# Mutating a nanobody against a NYN domain-containing protein

A surface rich in charged and polar side chains is difficult to bind, because each group that gives up water needs a well-placed partner in return. The site here mixes such groups with scattered nonpolar ones across a helix, strands and loops. The target is a NYN domain-containing protein from the Microgenomates group, possibly a single domain of it, and the binder is a nanobody (VHH).

Target sequence: MSSSQSPTTYLFVDGSNLYGSQYELFGPDKFLVFSRYVQELELALKTTFVKIYFYASYSPTPSRPTDKQKRYLRNEQYFYRSVIDTPRTIFFKGYRSLTSGKEKEVDVALAADIVDFAHRRKFSHMVLHSGDADFMAALEKVRKLKLPVSVVCMENNVMYRSIIHYPTTIITLDEHKLKINSRGIKNRPIIHSTESTTFIFFI

Starting nanobody: QVQLVESGGGLVQAGGSLRLSCAASGSISSNAVWGWYRQAPGKQRELVAAIYSNGDTNYADSVKGRFTLSRDNAKNTVYLQMNSLKPEDTAVYYCNVVDDDQYWGQGTQVTVSS

Predicted structure:
């Protein structure tokens, strides 16, 4: 049985991109349950992820946070807890600057791991969740190694430059449900997704 | 090392039922994901059903409502009950376990005649 018949798929998640996207769509009082996100994505991509690498930082806590900042930080804690509680997941934690909001260390770690794991042949297929085109250079290195690359984005944060190069799945919401749409090659019809995801709300 | 042993495949007429079993030898974490894939001739191997560590199940749309995946943790075994079988279900079915590593069974043929 060839390795193309027995897939080893890794998921890499730009955690700040995913968190920011989901917060914009349905925060502050709701959050995406990461284990359900993983399950729905596995069904849509028709594979089980062997490893899930999640890269994000915890937002710094201001000394006197506004009510808006408090809700954002609380939602972040609930969402990241759901990530930590998801099996097969390795969480790379960094810390964000109060002044810039950027997490350069985390983005570098993500890009470096993608290229390192590809050269080491840790996976036969990789999936990246990010809308940030800064990762295109890392994805190109994986493609040059002849390893399949797929991209996943939330509907409000799409990596448009990836669509002509890689199969791209766009996650949408419809009345408390996640829908997954696939877009791979230019001028192909959008393949509408799969099963709904039930959100779990914490008060 | 973990080995997966599949059983229960065979030839069945359309509308019939089969029950596939997959037993693991060796240590499997309680966090493992157990699943069944299938591969029809000339097609890619694809996920059919998965059961997760928390008991959640997922099914491909083509089998939802007809197939039921269950797990017996005491026996390190999963079962796929396949009802209302169609010729389109004809494939080699593979058991899959994802733990710290990934494990595959050797596959069992399911053939559904019209």
């Amino acid at each position: 049985m060839s390795s193309s018949q027995s897939p080893t798929t890794y998921l890499f998640v730009d955690g700040s991109n995913l968190y920011g996207s989901q917060y914009e769509l349905f925060g502050p009082d709701k959050f995406l349950v990461f284990s359900r996100y993983v399950q729905e994505l596995e069904l849509a991509l028709k594979t089980t992820f062997v490893k899930i690498y999640f890269y994000a930082s915890y937002s710094p806590t201001p000394s006197r946070p506004t009510d808006k900042q408090k809700r954002y930080l609380r939602n972040e804690q609930y969402f990241y807890r759901s990530v930590i509680d998801t099996p097969r997941t390795i969480f790379f934690k960094g810390y964000r600057s109060l002044t810039s909001g950027k997490e350069k260390e985390v983005d570098v770690a993500l890009a470096a791991d993608i290229v390192d794991f590809a050269h080491r042949r840790k996976f036969s297929h990789m999936v990246l969740h990010s809308g940030d085109a800064d990762f295109m250079a890392a994805l190109e290195k994986v493609r040059k190694l002849k390893l399949p690359v797929s991209v996943v984005c939330m509907e409000n944060n799409v990596m448009y430059r990836s669509i002509i190069h890689y199969p791209t799945t766009i996650i949408t919401l419809d009345e408390h449900k996640l829908k997954i749409n696939s877009r791979g090659i230019k001028n192909r019809p959008i393949i509408h997704s799969t099963e709904s995801t039930t959100f779990i709300f914490f008060i | 090392q973990v080995q997966l042993v599949e059983s229960g495949g065979g030839l069945v007429q359309a509308g019939g039922s089969l029950r596939l079993s997959c037993a693991a030898s060796g240590s499997i974490s309680s966090n493992a994901v157990w699943g069944w894939y299938r591969q029809a001739p000339g097609k890619q191997r694809e996920l059919v059903a998965a059961i997760y560590s928390n008991g959640d199940t997922n099914y491909a749309d083509s089998v939802k409502g007809r197939f039921t995946l269950s797990r017996d943790n005491a026996k390190n075994t999963v079962y796929l009950q396949m009802n209302s079988l169609k010729p389109e279900d004809t494939a080699v079915y593979y058991c899959n376990v994802v733990d710290d590593d990934q494990y595959w069974g050797q596959g069992t043929q399911v053939t559904v005649s019209s």

All structures and outcomes here come from computation, and no affinity has been measured. Numbering is sequential along each chain and follows no antibody scheme.

In the starting model, the nanobody's CDR2 faces the target helix carrying Arg36, Gln39, Glu42 and Leu43. Its framework lies along the target loop from Lys46 to Thr48, and CDR3 reaches the target's Pro7, Val50 and Lys51. Each variant is built on the running best, initially this design.

## 1. Y52I and D56S

The Y52I/D56S variant shows far poorer predicted binding. In the starting CDR2, Tyr52 rests against target Gln39 and hydrogen-bonds to Glu42, while the binder's Asp56 pairs with target Arg36 and hydrogen-bonds to Gln39. The variant has no reliable docked arrangement. It gives up an aromatic hydrogen-bond donor and a charge together, so the cost cannot be divided between them.

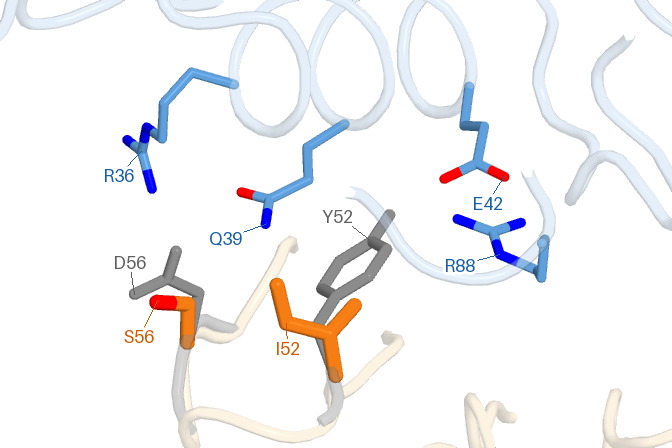
Y52I and D56S laid onto the earlier pose near target Arg36, Gln39 and Glu42, with old side chains gray, new ones orange and target residues blue. In every panel, a dashed line is a polar contact in that particular model; only those that persist from model to model count as bonds in the text.

## 2. Y52K and S53N

Y52K with S53N is evaluated for binding, and the computed call is strongly unfavorable. The binder's Ser53 only grazes target Pro87, so Tyr52 has more contacts to lose. Lysine could in principle pair with target Glu42, but it lacks a flat ring to lay against Gln39. The model settles on no convincing complex, and either mutation may contribute.

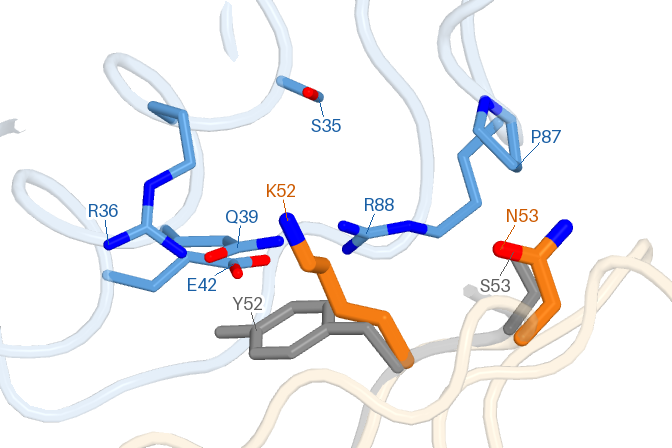
Y52K and S53N laid onto the earlier pose near target Gln39, Glu42 and Pro87.

## 3. Y59L

Against the running best, Y59L is predicted to give a better binder. Tyrosine and leucine at this CDR2 position both make only glancing contact with target Leu43, so the contacts do not explain the gain. Leu59 is carried forward.

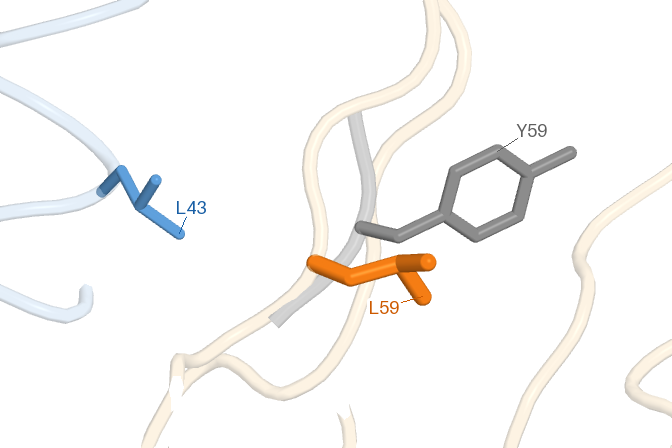
Y59L beside target Leu43.

## 4. S29T and D100E

The S29T/D100E variant is set against the running best, and its modelled binding is superior. Binder position 29, in CDR1, has no lasting target contact in either form. In CDR3, Glu100 keeps the backbone hydrogen bond that Asp100 makes to target Lys51.

The additions lie elsewhere: binder Asn54 hydrogen-bonds to target Gln39, and binder Asp61 forms a salt bridge with target Lys46. The benefit may therefore be indirect. Both mutations are kept, with neither singled out for credit.

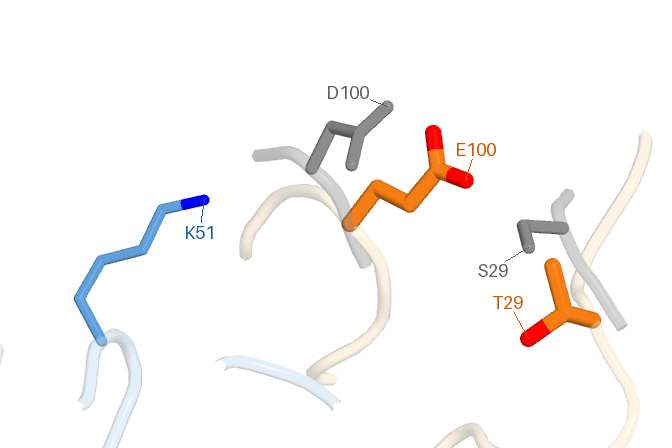
D100E and S29T, with target Lys51.

## 5. N54S and N58L

What N54S with N58L does to predicted binding is reduce it sharply. In CDR2, the shorter Ser54 loses Asn54's hydrogen bond to target Gln39. Binder Leu58 still sits against target Leu43, but cannot reproduce Asn58's hydrogen bonds to Lys46 and the Glu42 backbone.

The framework gains hydrogen bonds to target Thr48 and Gln5, while some packing is lost. The lost bond at 54 or the nonpolar bulk at 58 could be responsible.

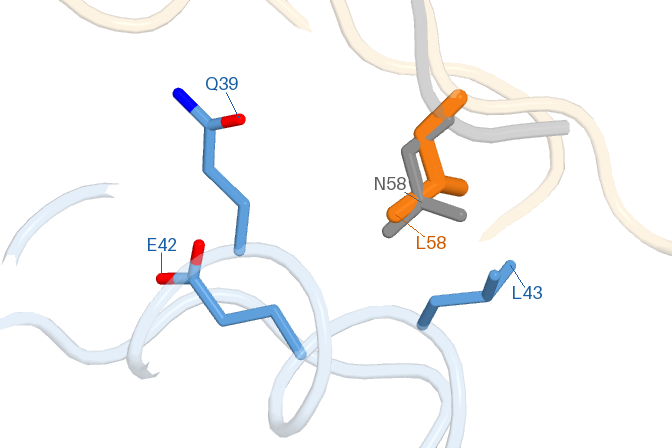
N58L near target Gln39, Glu42 and Leu43, with the old binder laid onto the new pose.

## 6. L59K and D99I

The L59K/D99I variant shows much poorer computed binding. In the running best, the backbone of binder Leu59 hydrogen-bonds to target Lys46. With Lys59 that bond disappears, as do the links from binder Asn58 and Asp61 to the same lysine and from Asn54 to target Gln39.

A new positive charge near target Lys46 may unsettle this network. CDR3 position 99 hardly reaches target Arg88 in either form, though its mutation could matter indirectly. Leu59 and Asp99 stay.

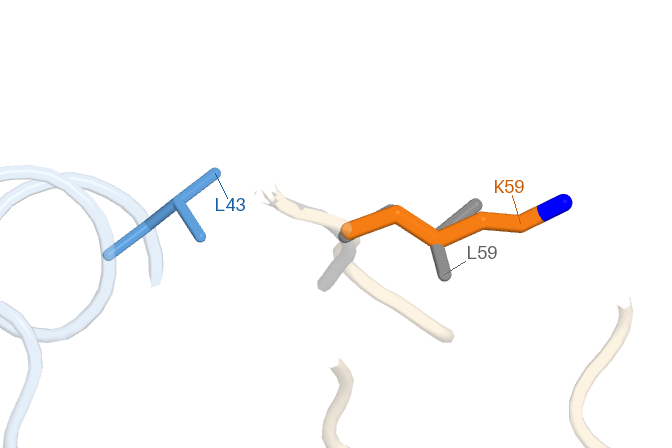
L59K beside target Leu43, with the old binder laid onto the new pose.

## 7. D56T

D56T is evaluated for its effect on binding, and the predicted call is neutral. Binder Thr56 gives up the salt bridge to target Arg36, but retains a hydrogen bond to Gln39 and nestles against Gln39 and Leu43. Binder Asn58 also loses its bond to target Lys46.

The salt bridge appears replaceable, perhaps because threonine's packing compensates. Without a gain, Asp56 remains.

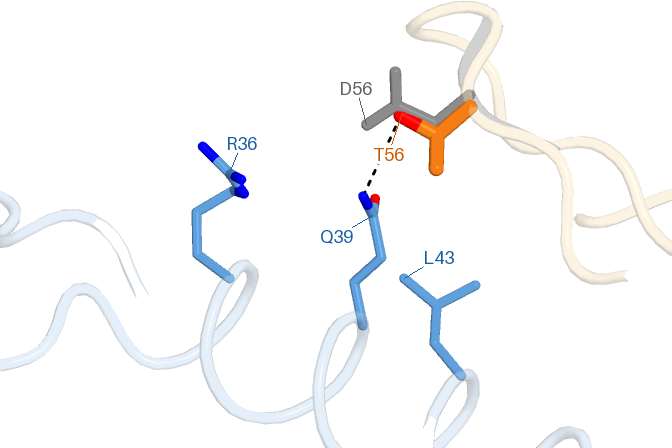
D56T among target Arg36, Gln39 and Leu43.

## 8. Y52R and V98I

Against the running best, Y52R with V98I is predicted to give a much poorer binder. Binder Arg52 still lies on target Gln39 and forms a salt bridge with Glu42. In CDR3, Ile98 keeps valine's contact with target Thr48 and trades Arg88 for Val50.

Binder positions 58 and 59 both lose hydrogen bonds to target Lys46. Whichever mutation causes this, a complementary charge at 52 is not enough to rescue the variant.

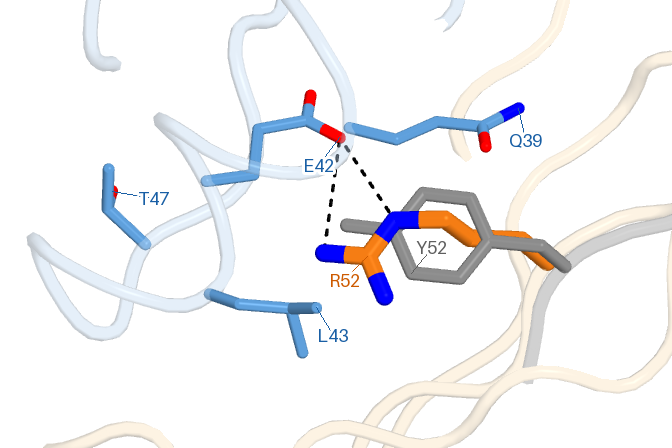
Y52R near target Gln39, Glu42, Leu43 and Thr47.

## 9. N54T and E100R

The N54T/E100R variant is set against the running best, and its computed binding is inferior. Binder Thr54, like serine earlier, loses the hydrogen bond to target Gln39. Binder Asp56 and Asn58 also lose bonds to the helix, although the framework gains some along the adjoining loop.

Binder Arg100 preserves the backbone bond to target Lys51, which needs no particular side chain. Its positive charge near that lysine could still carry a cost, so the loss cannot be assigned to position 54 alone.

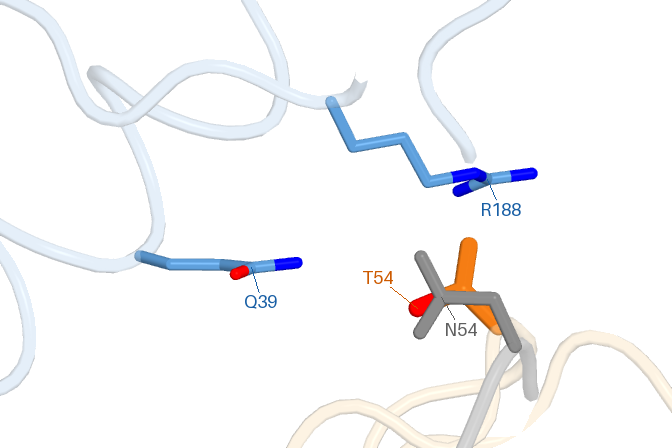
N54T with target Gln39 and Arg188, the old binder laid onto the new pose.

## 10. Y52L

What Y52L does to modelled binding is reduce it severely. Binder Tyr52 lies against target Gln39 and Glu42 and hydrogen-bonds to the latter. With leucine, no dependable pose emerges.

This mutation isolates position 52 and shows that hydrophobic bulk is insufficient there. The likely requirement is a broad ring combined with a donor that reaches target Glu42.

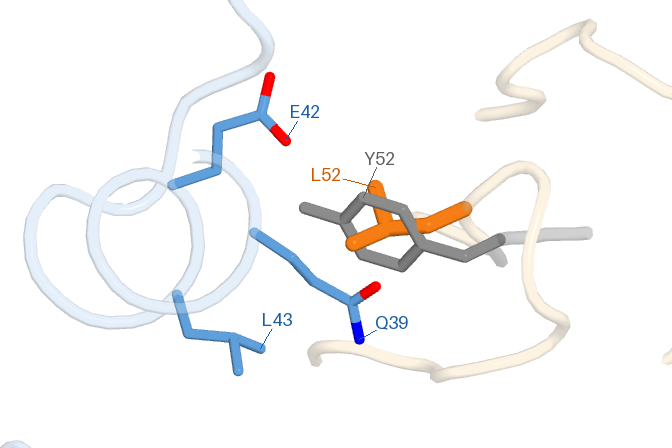
Y52L laid onto the earlier pose near target Gln39, Glu42 and Leu43.

## 11. S53G and N58G

The S53G/N58G variant shows better predicted binding. Binder position 53 has no persistent target contact before or after. Gly58 surrenders asparagine's hydrogen bonds to target Glu42 and Lys46 and only brushes Leu43.

Meanwhile, framework Tyr37 gains contact with target Thr47 and a bond to the Thr48 backbone, while leaving Pro7. Binder Val33 shifts from target Thr48 to Arg88. Glycine's small size and backbone freedom may let the nanobody seat more comfortably. Both glycines enter the running best.

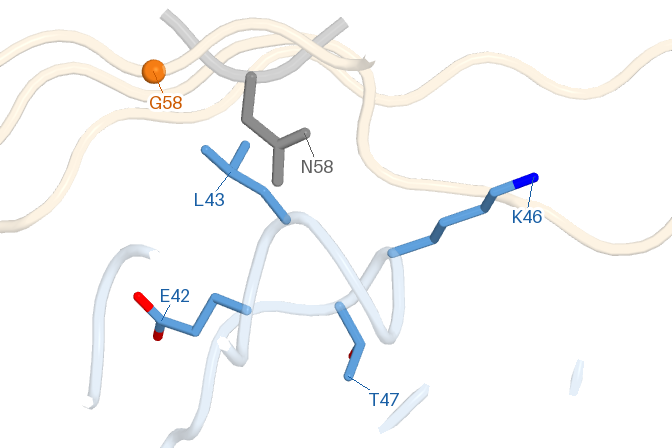
N58G near target Glu42, Leu43, Lys46 and Thr47.

## 12. V33E and Y52H

V33E with Y52H is evaluated for binding, and the computed call is heavily unfavorable. CDR1's Val33 leans on target Arg88, which glutamate might pair with, at the price of shedding water. Histidine retains a ring at binder position 52, but has less reach toward target Glu42 than tyrosine. No credible pose is obtained, so these explanations remain untested.

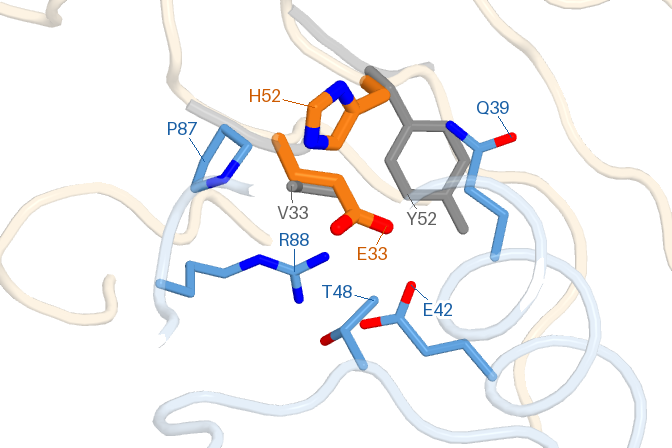
Y52H and V33E laid onto the earlier pose near target Gln39, Glu42, Thr48 and Arg88.

## 13. I28L and G58N

Against the running best, I28L with G58N is predicted to give a poorer binder. CDR1 position 28 makes no sustained target contact with either side chain. Restoring binder Asn58 increases contact with target Leu43 without recovering the earlier hydrogen bonds. Filling this space may be unhelpful, although I28L could also affect the shape of CDR1.

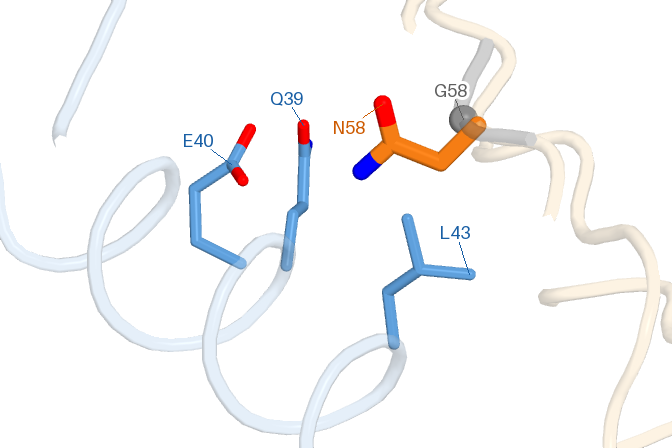
G58N near target Gln39, Glu40 and Leu43.

## 14. Y52F and G58R

The Y52F/G58R variant is set against the running best, and its predicted binding is far inferior. Binder Phe52 keeps the ring but lacks the hydroxyl that bonds to target Glu42. Arg58 puts a long, charged side chain where the binder's glycine skims target Leu43.

The model finds no trustworthy arrangement. The result fits a need for a donor at 52, but crowding at 58 could also account for it.

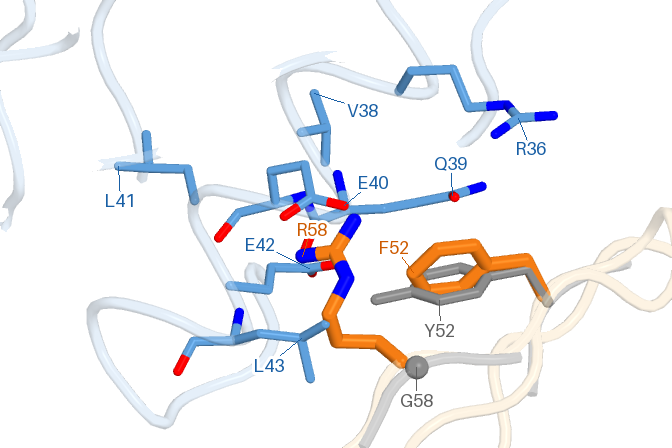
Y52F and G58R laid onto the earlier pose near target Gln39, Glu42 and Leu43.

## 15. Y52W and D56N

What Y52W with D56N does to computed binding is essentially nothing. Binder Trp52 rests on target Gln39 and Leu43 and keeps a hydrogen bond to Glu42. Binder Asn56 loses the salt bridge to target Arg36 but still bonds to Gln39.

Like tyrosine, tryptophan offers a large aromatic face and a donor, which plausibly explains why it is tolerated. The running best keeps Tyr52 and Asp56.

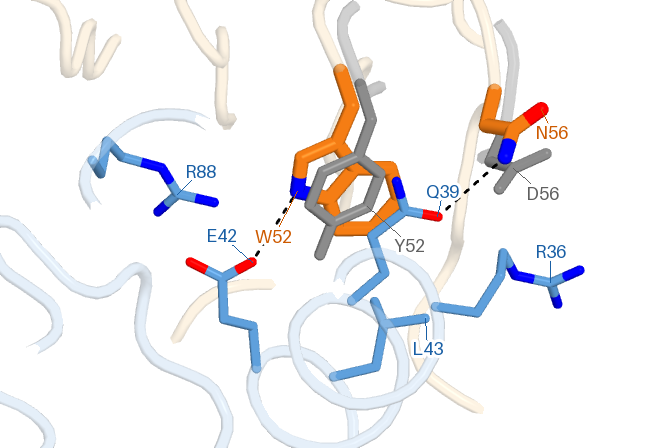
Y52W and D56N near target Arg36, Gln39, Glu42 and Leu43.

## 16. N31K

The N31K variant shows unchanged predicted binding. Both asparagine and lysine at this CDR1 position lie against target Pro87, and the added charge finds no partner. The contact seems undemanding, and Asn31 is retained.

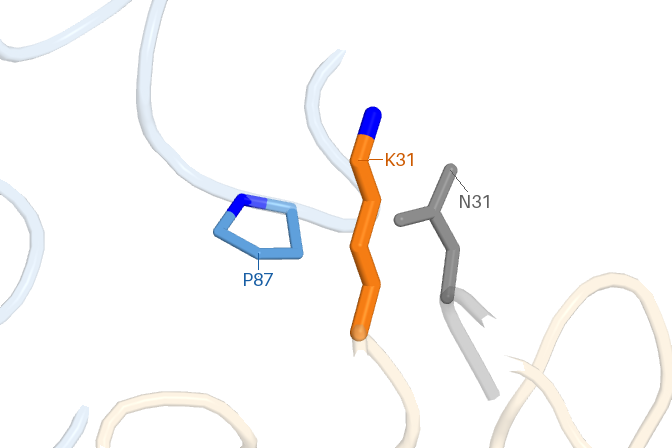
N31K beside target Pro87.

## 17. G58M

G58M is evaluated for its effect on binding, and the modelled call is unfavorable. Binder Met58 packs against target Leu43, a natural nonpolar partner. However, binder Asp56 loses its bond to target Gln39, and framework Arg45 and Leu47 lose packing on target Gln5 and Glu42, respectively. The added bulk appears to buy local contact at the expense of the wider fit.

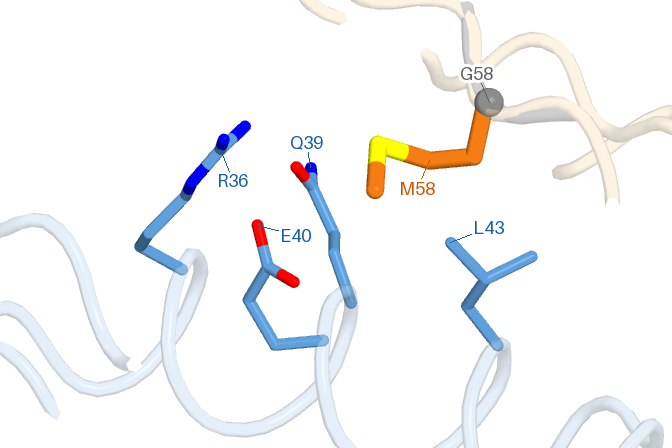
G58M near target Gln39, Glu40 and Leu43, with the old binder laid onto the new pose.

## 18. G58N

Against the running best, G58N alone is predicted to give a poorer binder. Binder Asn58 contacts target Leu43 and hydrogen-bonds to the Glu42 backbone, while binder Val33 and Val98 gain contact with target Thr48. Yet framework Glu46 loses its packing on target Lys46, and framework Leu47 loses its backbone bond to that lysine.

This isolates a preference for glycine over asparagine at 58, possibly because it lets the framework sit closer. The separate value of Gly53 remains unknown.

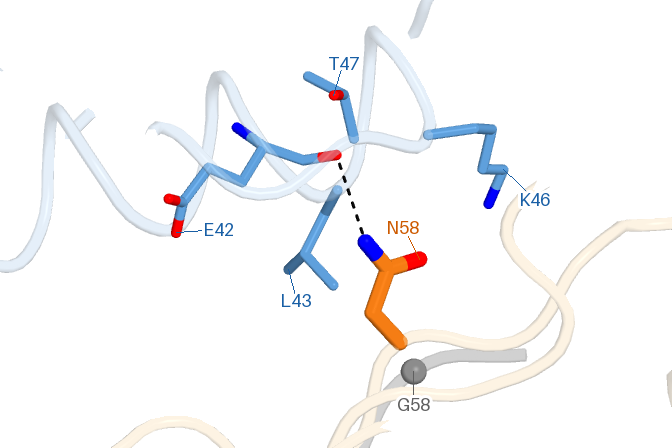
G58N near target Glu42, Leu43, Lys46 and Thr47, with the old binder laid onto the new pose.

## The resulting design

The overall best is variant 11, carrying S29T, S53G, N58G, Y59L and D100E. Its predicted binding is far better than that of the starting nanobody, and its interface is modelled with confidence.

Final nanobody: QVQLVESGGGLVQAGGSLRLSCAASGSITSNAVWGWYRQAPGKQRELVAAIYGNGDTGLADSVKGRFTLSRDNAKNTVYLQMNSLKPEDTAVYYCNVVDEDQYWGQGTQVTVSS

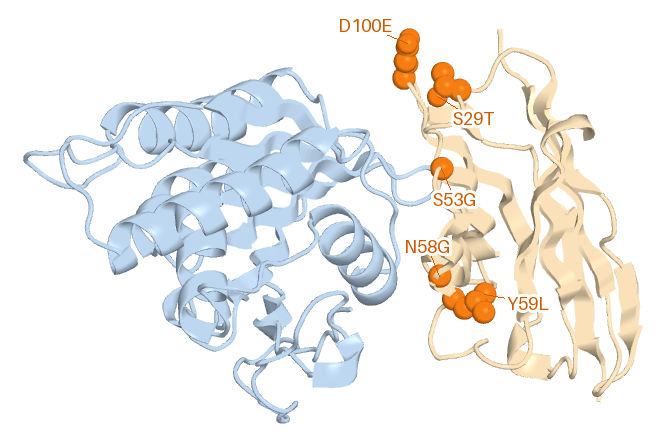
The whole final complex, with the target pale blue, the binder pale orange and side chains that differ from the start as orange spheres.

## What this target wants

At the target helix, the predictions favor a large aromatic donor at binder position 52, covering target Gln39 and bonding to Glu42. Tyrosine serves, as does tryptophan alongside Asn56. Binder position 56 does well with a hydrogen-bond partner for target Gln39, and its charge is optional. Glycine is favored at 58 and leucine at 59. Asn54 is prudent to keep, though its replacements are tested only in pairs.

The rest of the modelled interface relies heavily on the framework. Binder Tyr37 and CDR3's Asn96 hydrogen-bond to target Thr48, binder Glu46 and Leu47 hold target Lys46, and binder Arg45, Gln102 and Trp104 engage the target's N-terminal stretch. These positions are never mutated, so their importance is inferred from contacts. The binder's Val33 and Val98 supply compact nonpolar packing against target Arg88.

The predictions disfavor losing the ring or the donor at binder position 52, adding bulk at 58, and disturbing the contacts around target Lys46. An extra local contact is of little predicted value when the surrounding interface loosens to accommodate it.